Q: The target is a Tol-pal system-associated acyl-CoA thioesterase from Zetaproteobacteria.

Target sequence: MTGFIHTLDIRIYYEDTDHGGVVYYANYLKFMERARTELLRTGGFEQDRIEDEYDIMFAVTEAHLRYLKPARFNDLIRIETRIAKVRGARILFHQQALHLPDERLLVDAQIHVASITRAGKVRRLPEELRAFFQKHADISKEAT

Starting minibinder: RKEKEIIIRLKEDGMTLTVKARRNGSGEAPKEAKLKFSNKKNYKKYPLMWKLALFLLELFFKLQ

Predicted structure:
């Protein structure tokens, strides 16, 4: 057994920053979405094909973010993605943004995702997707 | 310090997006913005709803 950590490195450009040169809080959600998409790709799951073949798509239903330190233009950041839990039609992602090379924590996030149909109804994950997510689930000890 | 806790939730009815924000450890009630939609026919609305909620959050909480 082991938990799996996916990583995606992102260079910050001016388009990502506000007037003060600091990354918009909202853009971390976009970076984290890219990271989840790439995690699926590592398992051979192209998200557009998932939508076509299974009539499911993924919707974020809740996001809890702690913004601890800013990132600025030209920083290199790393999005780490862990799957904390998989239940039926729901996936809990634990995602963090780290500054590189020092790995200081910038943003800590819990992202709740549901698999839904095009009509917006919750639908159980197809078995091959569930198995993929379960294989990568992060089984961590309770923090105190 | 610029630590902030932000909670964004789409209610299970698929029609209400709630954004709450506060300073970490402040003890104050979170500032809140809600967006209500008249229907949930189209999955493509979810990304737009999140973008609109975050735009309102930036406006209200100076998250620029």
């Amino acid at each position: 057994m082991t938990g799996f950590i996916h990583t995606l490195d992102i260079r910050i450009y001016y388009e990502d920053t506000d007037h003060g040169g600091v990354v918009y809080y909202a853009n971390y959600l976009k970076f984290m979405e890219r990271a989840r998409t790439e995690l699926l790709r590592t398992g051979g799951f192209e998200q557009d094909r998932i939508e076509d073949e299974y009539d499911i798509m993924f919707a974020v239903t809740e996001a809890h973010l702690r913004y601890l330190k800013p990132a600025r233009f030209n920083d290199l950041i790393r999005i780490e993605t862990r799957i904390a839990k998989v239940r039926g039609a729901r996936i809990l992602f634990h995602q963090q943004a780290l500054h590189l090379p020092d790995e200081r924590l910038l943003v800590d996030a819990q992202i709740h995702v549901a698999s839904i149909t095009r009509a917006g109804k919750v639908r159980r994950l197809p078995e091959e997707l569930r198995a993929f997510f379960q294989k990568h689930a992060d089984i961590s000890k309770e923090a105190t | 310090r610029k630590e902030k806790e932000i909670i964004i939730r789409l209610k299970e009815d698929g029609m209400t997006l709630t954004v709450k924000a506060r300073r970490n450890g402040s003890g104050e009630a979170p500032k809140e913005a809600k967006l209500k939609f008249s229907n949930k026919k189209n999955y493509k609305k979810y990304p737009l709803m999140w973008k609109l909620a975050l735009f309102l959050l930036e406006l209200f909480f100076k998250l620029q």

A: Every structure and outcome here comes from a prediction model rather than a measurement, and real binding may differ.

Q: Is swapping the binder's Ile8 to Trp and Lys40 to Arg likely to hurt the interaction?

A: No, it probably stays the same. The starting design, our first baseline, has no reliable placement on the target. A bigger ring at strand position 8 and a different positive group at loop position 40 don't supply one, so neither swap is kept.

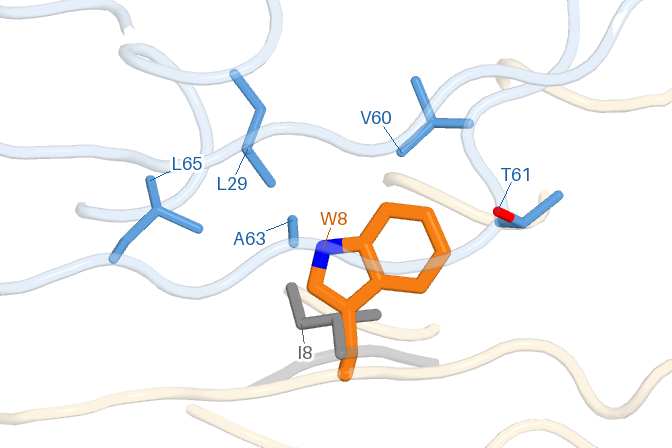
Ile8 to Trp near target Leu29, Ala63 and Leu65, with the old side chain gray, the new one orange and target residues blue. Only one of the repeated predictions is pictured each time, with dashes for its possible hydrogen bonds; the text counts only contacts that most of the models share.

Q: Tell me whether Lys2 to Arg leaves binding better or worse than the baseline.

A: Neither; predicted binding is about equal. The swap preserves a positive charge in the binder's opening loop, and the arginine finds no lasting partner.

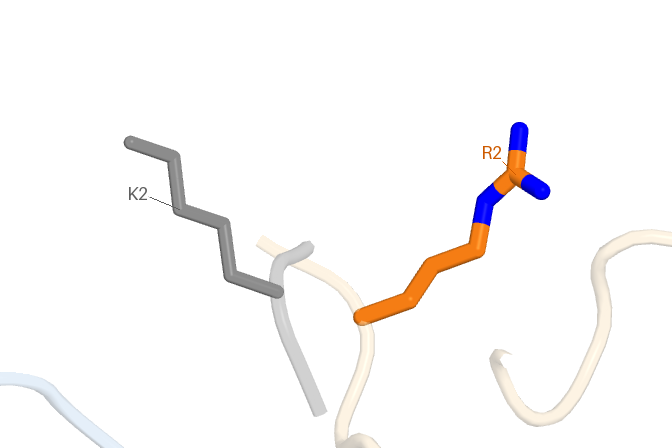
Lys2 to Arg, with no target residue close enough to draw.

Q: Would you expect Asn24 to Glu with Leu63 to Val to help the binder engage?

A: No, predicted engagement seems unaffected. Val63, in the binder's helix, rests against target Tyr25 and hydrogen-bonds to it through the backbone, while Glu24, in a loop, holds no contact. That foothold isn't enough to replace the baseline.

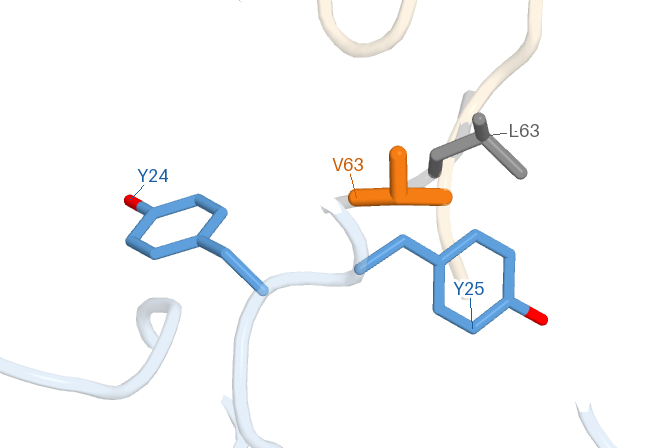
Leu63 to Val beside target Tyr24 and Tyr25.

Q: Could Lys2 to Met, Glu3 to Ser, Ile6 to Tyr and Leu63 to Ile together hurt the interaction?

A: No, it probably doesn't change. The opening loop loses two charges, the strand gains a ring and the helix a differently branched side chain, but the binder's position remains uncertain.

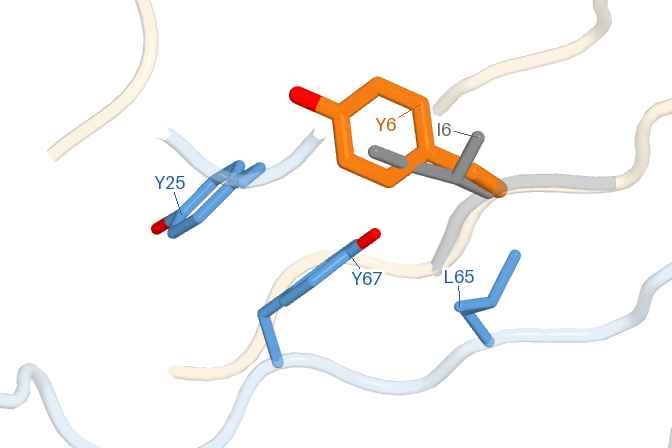
Ile6 to Tyr near target Tyr25, Leu65 and Tyr67.

Q: Is binding better or worse with Trp50 to Asp?

A: Neither, by prediction. Trading a large aromatic for a small acid in the helix is drastic, but with no dependable pose before or after, it reveals little about this position.

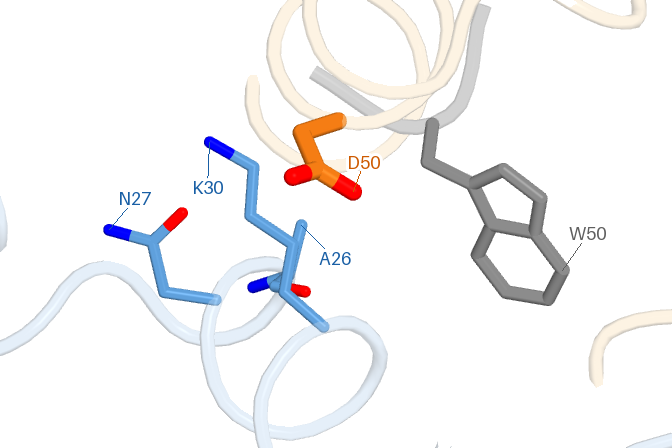
Trp50 to Asp near target Ala26, Asn27 and Lys30, with the old binder overlaid on the new pose.

Q: Should Leu10 to Met and Leu54 to Met help?

A: No, engagement looks unchanged in the model. The strand and helix positions both stay hydrophobic while becoming more flexible, and the binder still doesn't settle. The starting design remains the baseline.

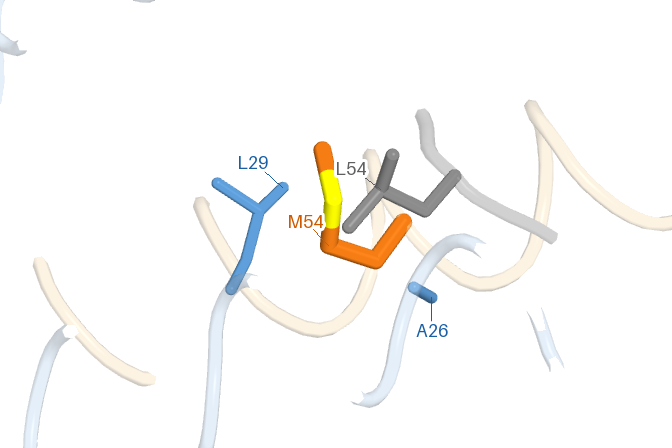
Leu54 to Met near target Ala26 and Leu29.

Q: Are Arg1 to Phe and Lys4 to Trp likely to hurt?

A: No, they are predicted to help, and this design becomes the baseline. The binder now has a defined pose. Phe1, in the opening loop, lies against target Tyr25 and the stretch from Tyr67 to Pro70. Trp4, on the binder's strand, also leans on Tyr25, and its backbone hydrogen-bonds to that of target Tyr67.

Aromatic rings plausibly suit this tyrosine-rich patch better than flexible positive chains, since they bury broad nonpolar faces. The swaps arrive together, so neither gets sole credit.

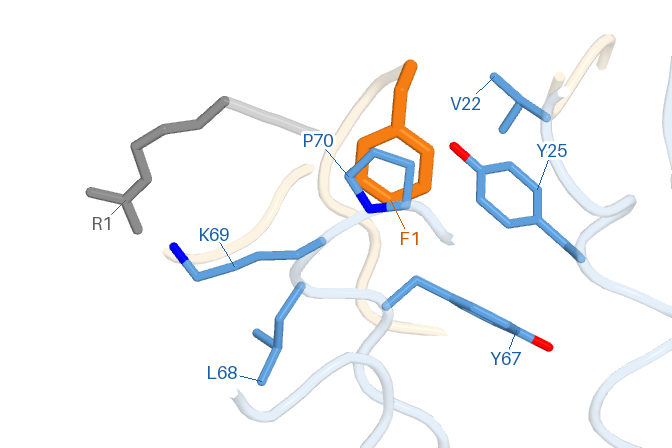
Arg1 to Phe among target Tyr25 and Tyr67 to Pro70, with the old binder overlaid on the new pose.

Q: Tell me whether Pro47 to Arg makes binding better or worse.

A: Far better, by prediction, making this the new baseline. Pro47, in the binder's helix, only grazes target Glu33, whereas arginine reaches it and forms a salt bridge. That charge pairing probably helps anchor the helix, and removing proline may also make the helix more regular.

Other contacts shift too. Binder Glu12 pairs with target Arg90, and binder Asn42 and Tyr43 meet target Ala119 and Met57 respectively. Meanwhile, binder Lys2 and Asn24 lose hydrogen bonds, and Glu5 eases away from target Arg66.

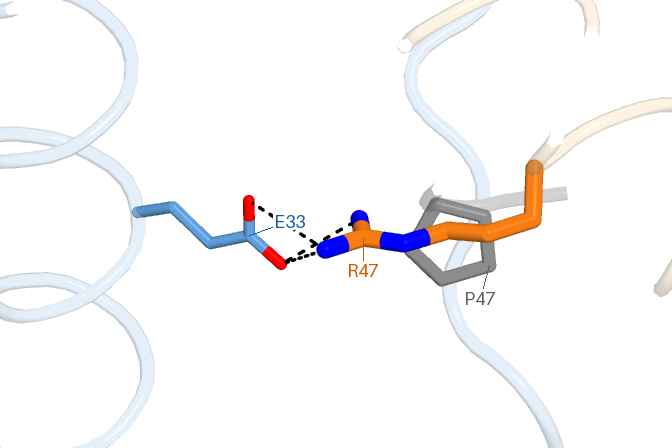
Pro47 to Arg beside target Glu33.

Q: Would you expect Ile6 to Met with Ile8 to Leu to help?

A: No, they should hinder engagement, so both are dropped. These positions lie on the binder strand that pairs with a target strand. Their backbone hydrogen bonds to target Leu65 and Ala63 survive, and Met6 touches Leu65 and Tyr67 as isoleucine does. Elsewhere, some hydrogen bonds appear, while binder Glu12 loses its salt bridge and Tyr46 leaves target Ile116.

The local contacts don't explain the decline. Isoleucine branches next to the backbone and favors strands, so replacing it may loosen the pairing.

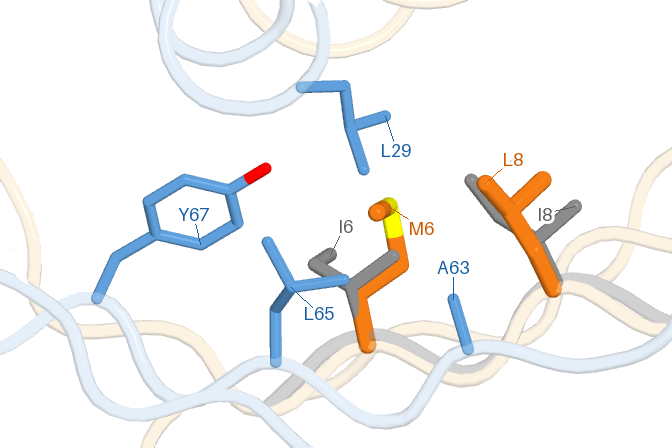
Ile6 to Met and Ile8 to Leu near target Leu29, Ala63, Leu65 and Tyr67.

Q: Would Phe1 to Leu, Arg9 to Lys, Glu12 to Gln and Phe61 to Tyr together hurt?

A: No, the interaction probably stays the same. Leu1 gives up the ring's contacts. Lys9 still touches target Glu62 but lacks arginine's salt bridge, and neutral Gln12 loses the bridge to target Arg90.

In the helix, Tyr61 keeps phenylalanine's contact with target Tyr25, adds target Tyr24 and hydrogen-bonds to target Asp18. Gains may offset losses, or the lost contacts may matter little. The baseline stands.

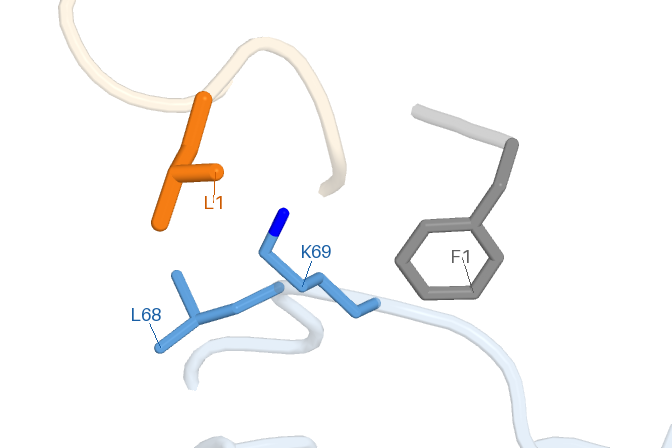
Phe1 to Leu near target Leu68 and Lys69, with the old binder overlaid on the new pose.

Q: Is binding better or worse with Lys2 to Arg and Ile6 to Leu?

A: Worse in the prediction, so neither stays. Arg2 gains a backbone hydrogen bond to target Tyr25, which lysine only brushes. Leu6 keeps isoleucine's contacts with target Leu65 and Tyr67, while binder Glu12 loses its salt bridge. The previous design tolerates losing that bridge, so suspicion falls on replacing Ile6, though the swap isn't isolated.

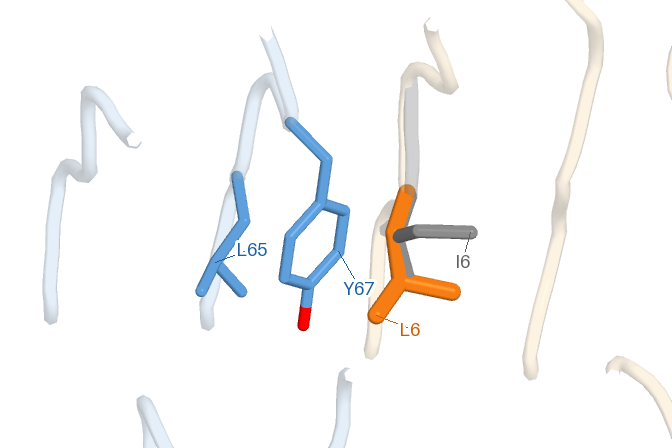
Ile6 to Leu beside target Leu65 and Tyr67.

Q: Do you expect Glu3 to Gln, Asn24 to Leu, Asn42 to Ser and Glu58 to Gln to help?

A: Yes, they should help, and all four enter the baseline. Gln3 keeps glutamate's contact with target Leu68 and adds a hydrogen bond to its backbone, something an amide can donate and a carboxylate cannot.

Loop residue Leu24 barely reaches the target, much like the asparagine, and Ser42 sits more loosely by target Ala119. In the helix, Gln58 stays on target Tyr24, but it and binder Leu57 leave target Ala26. The new hydrogen bond and the removal of two negative charges are plausible contributors, but their shares can't be separated.

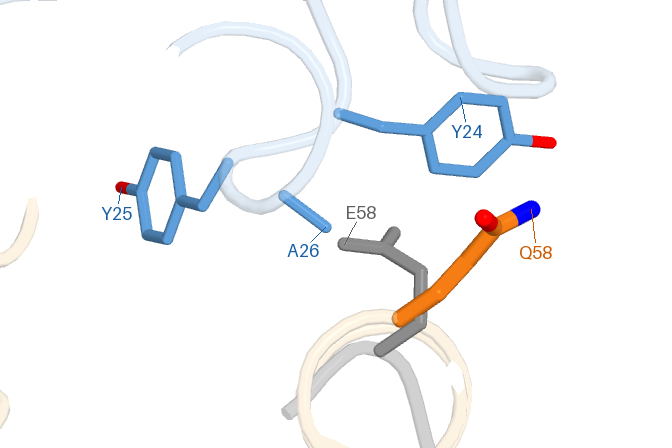
Glu58 to Gln near target Tyr24, Tyr25 and Ala26.

Q: Is Phe1 to Ile likely to hurt?

A: No, predicted binding holds about level. Phenylalanine covers target Tyr25, Leu68, Lys69 and Pro70, while isoleucine merely skims Leu68. Phe1 stays, but its contacts appear dispensable once the rest of the interface is established.

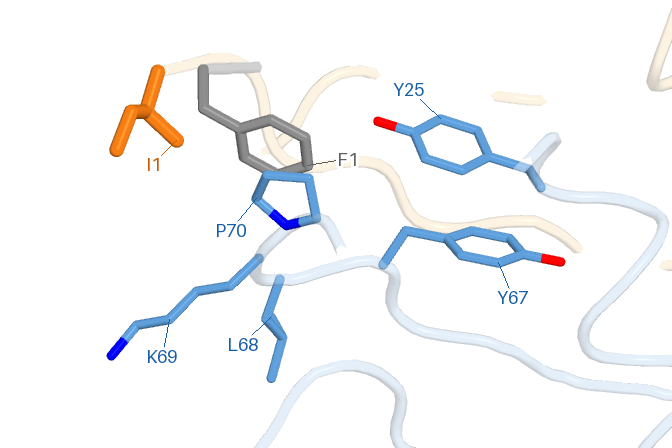
Phe1 to Ile near target Tyr25 and Tyr67 to Pro70.

Q: Tell me whether Ile8 to Leu with Gly14 to Phe binds better or worse.

A: The model says worse, and both are discarded. Leu8 keeps the backbone bond to target Ala63 and now presses against that residue, but binder Ile6 loses its side-chain contact with target Leu65, and binder Trp50 comes off Ala63. Phe14 brushes target Thr61, Ile116 and Gly120 from a loop where glycine has no regular contact. Leucine's different shape may crowd its neighbors, though this pair alone can't show that.

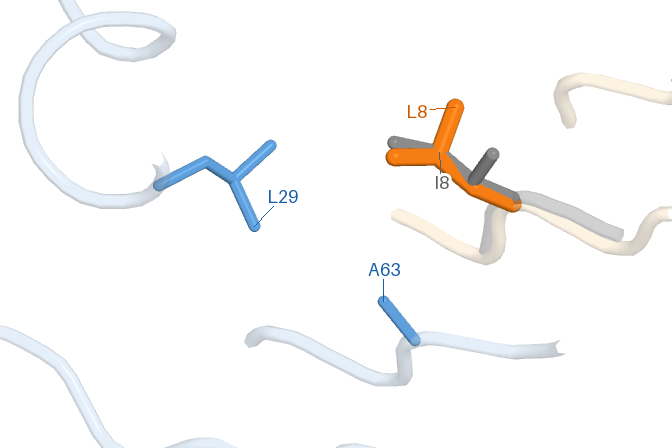
Ile8 to Leu near target Leu29 and Ala63.

Q: Would Tyr46 to Met help the binder engage?

A: No, predicted engagement is much the same, and Tyr46 stays. Methionine fills the same spot between the binder's helix and target Ala59 and Ile116, suggesting that nonpolar bulk matters more here than the ring or its hydroxyl.

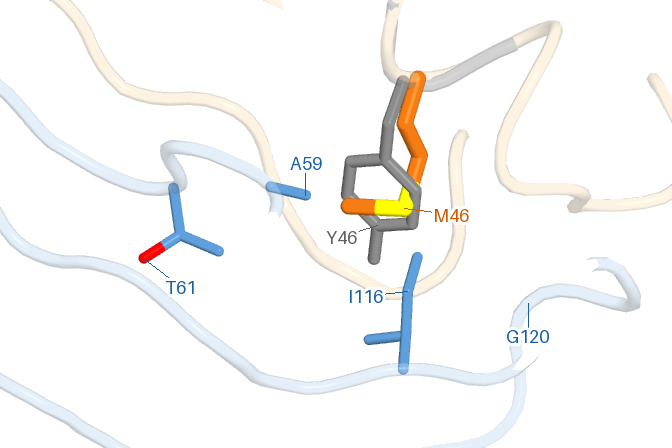
Tyr46 to Met near target Ala59, Thr61, Ile116 and Gly120.

Q: Are Ile6 to Met and Arg9 to Lys likely to hurt?

A: Yes, they likely do, and the baseline holds. Met6 keeps its backbone bond to target Leu65 but packs only against Tyr67, and Lys9 loses the salt bridge to target Glu62. Since Lys9 also appears in an earlier design with no net loss, Met6 is the stronger suspect.

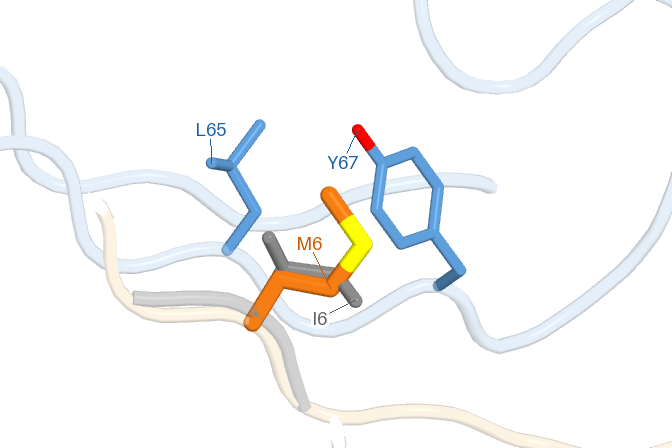
Ile6 to Met beside target Leu65 and Tyr67.

Q: Better or worse with Trp4 to Tyr and Ile6 to Met?

A: Predicted binding is worse, so neither is kept. Tyr4 preserves tryptophan's contact with target Tyr25 and its backbone bond to target Tyr67. Met6 keeps its own backbone bond, but its side chain shifts from target Leu65 toward Tyr25. The smaller ring could contribute, yet every design with Met6 falls behind, which suggests this site prefers isoleucine's compact shape.

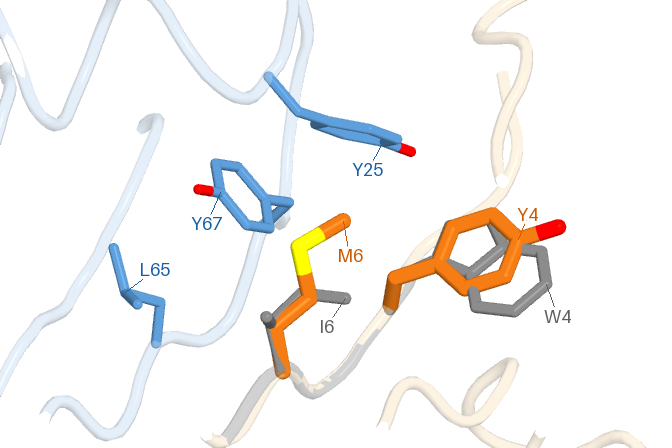
Ile6 to Met and Trp4 to Tyr near target Tyr25, Leu65 and Tyr67.

Q: Would you expect Glu5 to Phe and Arg9 to Phe to help?

A: No, they should hinder engagement, and both are dropped. Phe5 lies against target His64 and Arg66, where glutamate makes only glancing contact. Phe9 still touches target Glu62 but cannot form a salt bridge. This face of the target strand is polar and charged, so nonpolar rings may be a poor match despite the added contact.

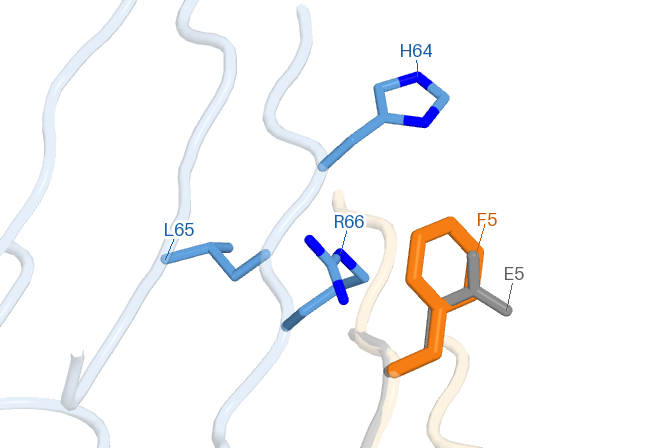
Glu5 to Phe near target His64, Leu65 and Arg66.

Q: Is Gly14 to Phe on its own likely to hurt?

A: No, the interaction probably stays the same, and Gly14 remains. The ring settles on target Ala59 and Ile116, while binder Tyr46 moves from Ile116 to target Val60, so one contact may simply replace another.

This points to Leu8 as the cause of the decline when the two are combined. Binder Trp50 leaves target Ala63 here too, so that loss alone doesn't explain it.

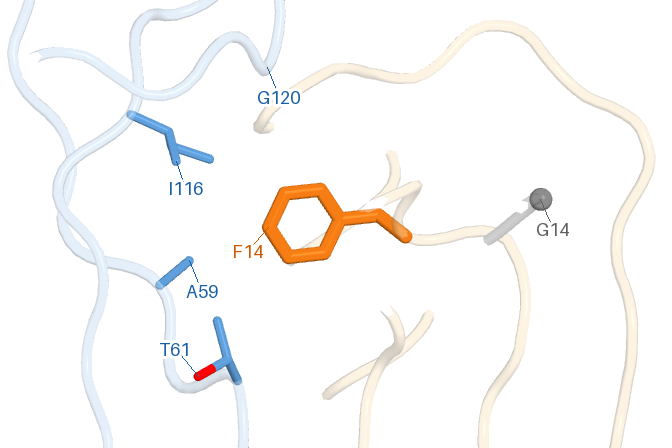
Gly14 to Phe near target Ala59, Thr61, Ile116 and Gly120, with the old binder overlaid on the new pose.

Q: Which design is best overall?

A: The one carrying Arg1 to Phe, Glu3 to Gln, Lys4 to Trp, Asn24 to Leu, Asn42 to Ser, Pro47 to Arg and Glu58 to Gln. It is predicted to bind far better than the start, with a confidently modelled interface.

Final sequence: FKQWEIIIRLKEDGMTLTVKARRLGSGEAPKEAKLKFSNKKSYKKYRLMWKLALFLLQLFFKLQ

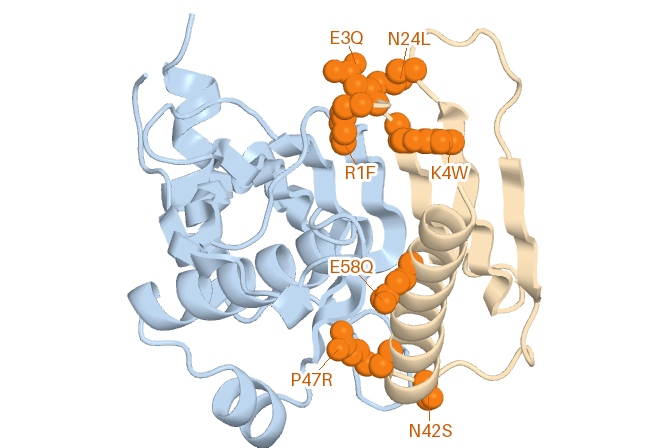
The final complex, with the target pale blue, the binder pale orange and side chains that differ from the start as orange spheres.

Q: What does this target want from a binder?

A: The predictions favor a strand whose backbone pairs with the target's, through binder positions 4, 6, 8 and 10 opposite target Tyr67, Leu65, Ala63 and Thr61. They favor isoleucine at 6 and 8, a large aromatic at 4 against target Tyr25, and possibly a hydrogen-bond donor at 3.

Alongside, they favor a helix with arginine at 47 facing target Glu33, the clearest single gain. Binder Trp50 and Leu54 cover the nonpolar patch around target Leu29, Tyr43 and Tyr46 meet target Ile116, and Phe61 rests on target Tyr25. Positions 1, 14 and 46 tolerate some variation.

They disfavor methionine or leucine at 6, leucine at 8, and phenylalanines at 5 and 9 together, opposite the target's charged Arg66 and Glu62.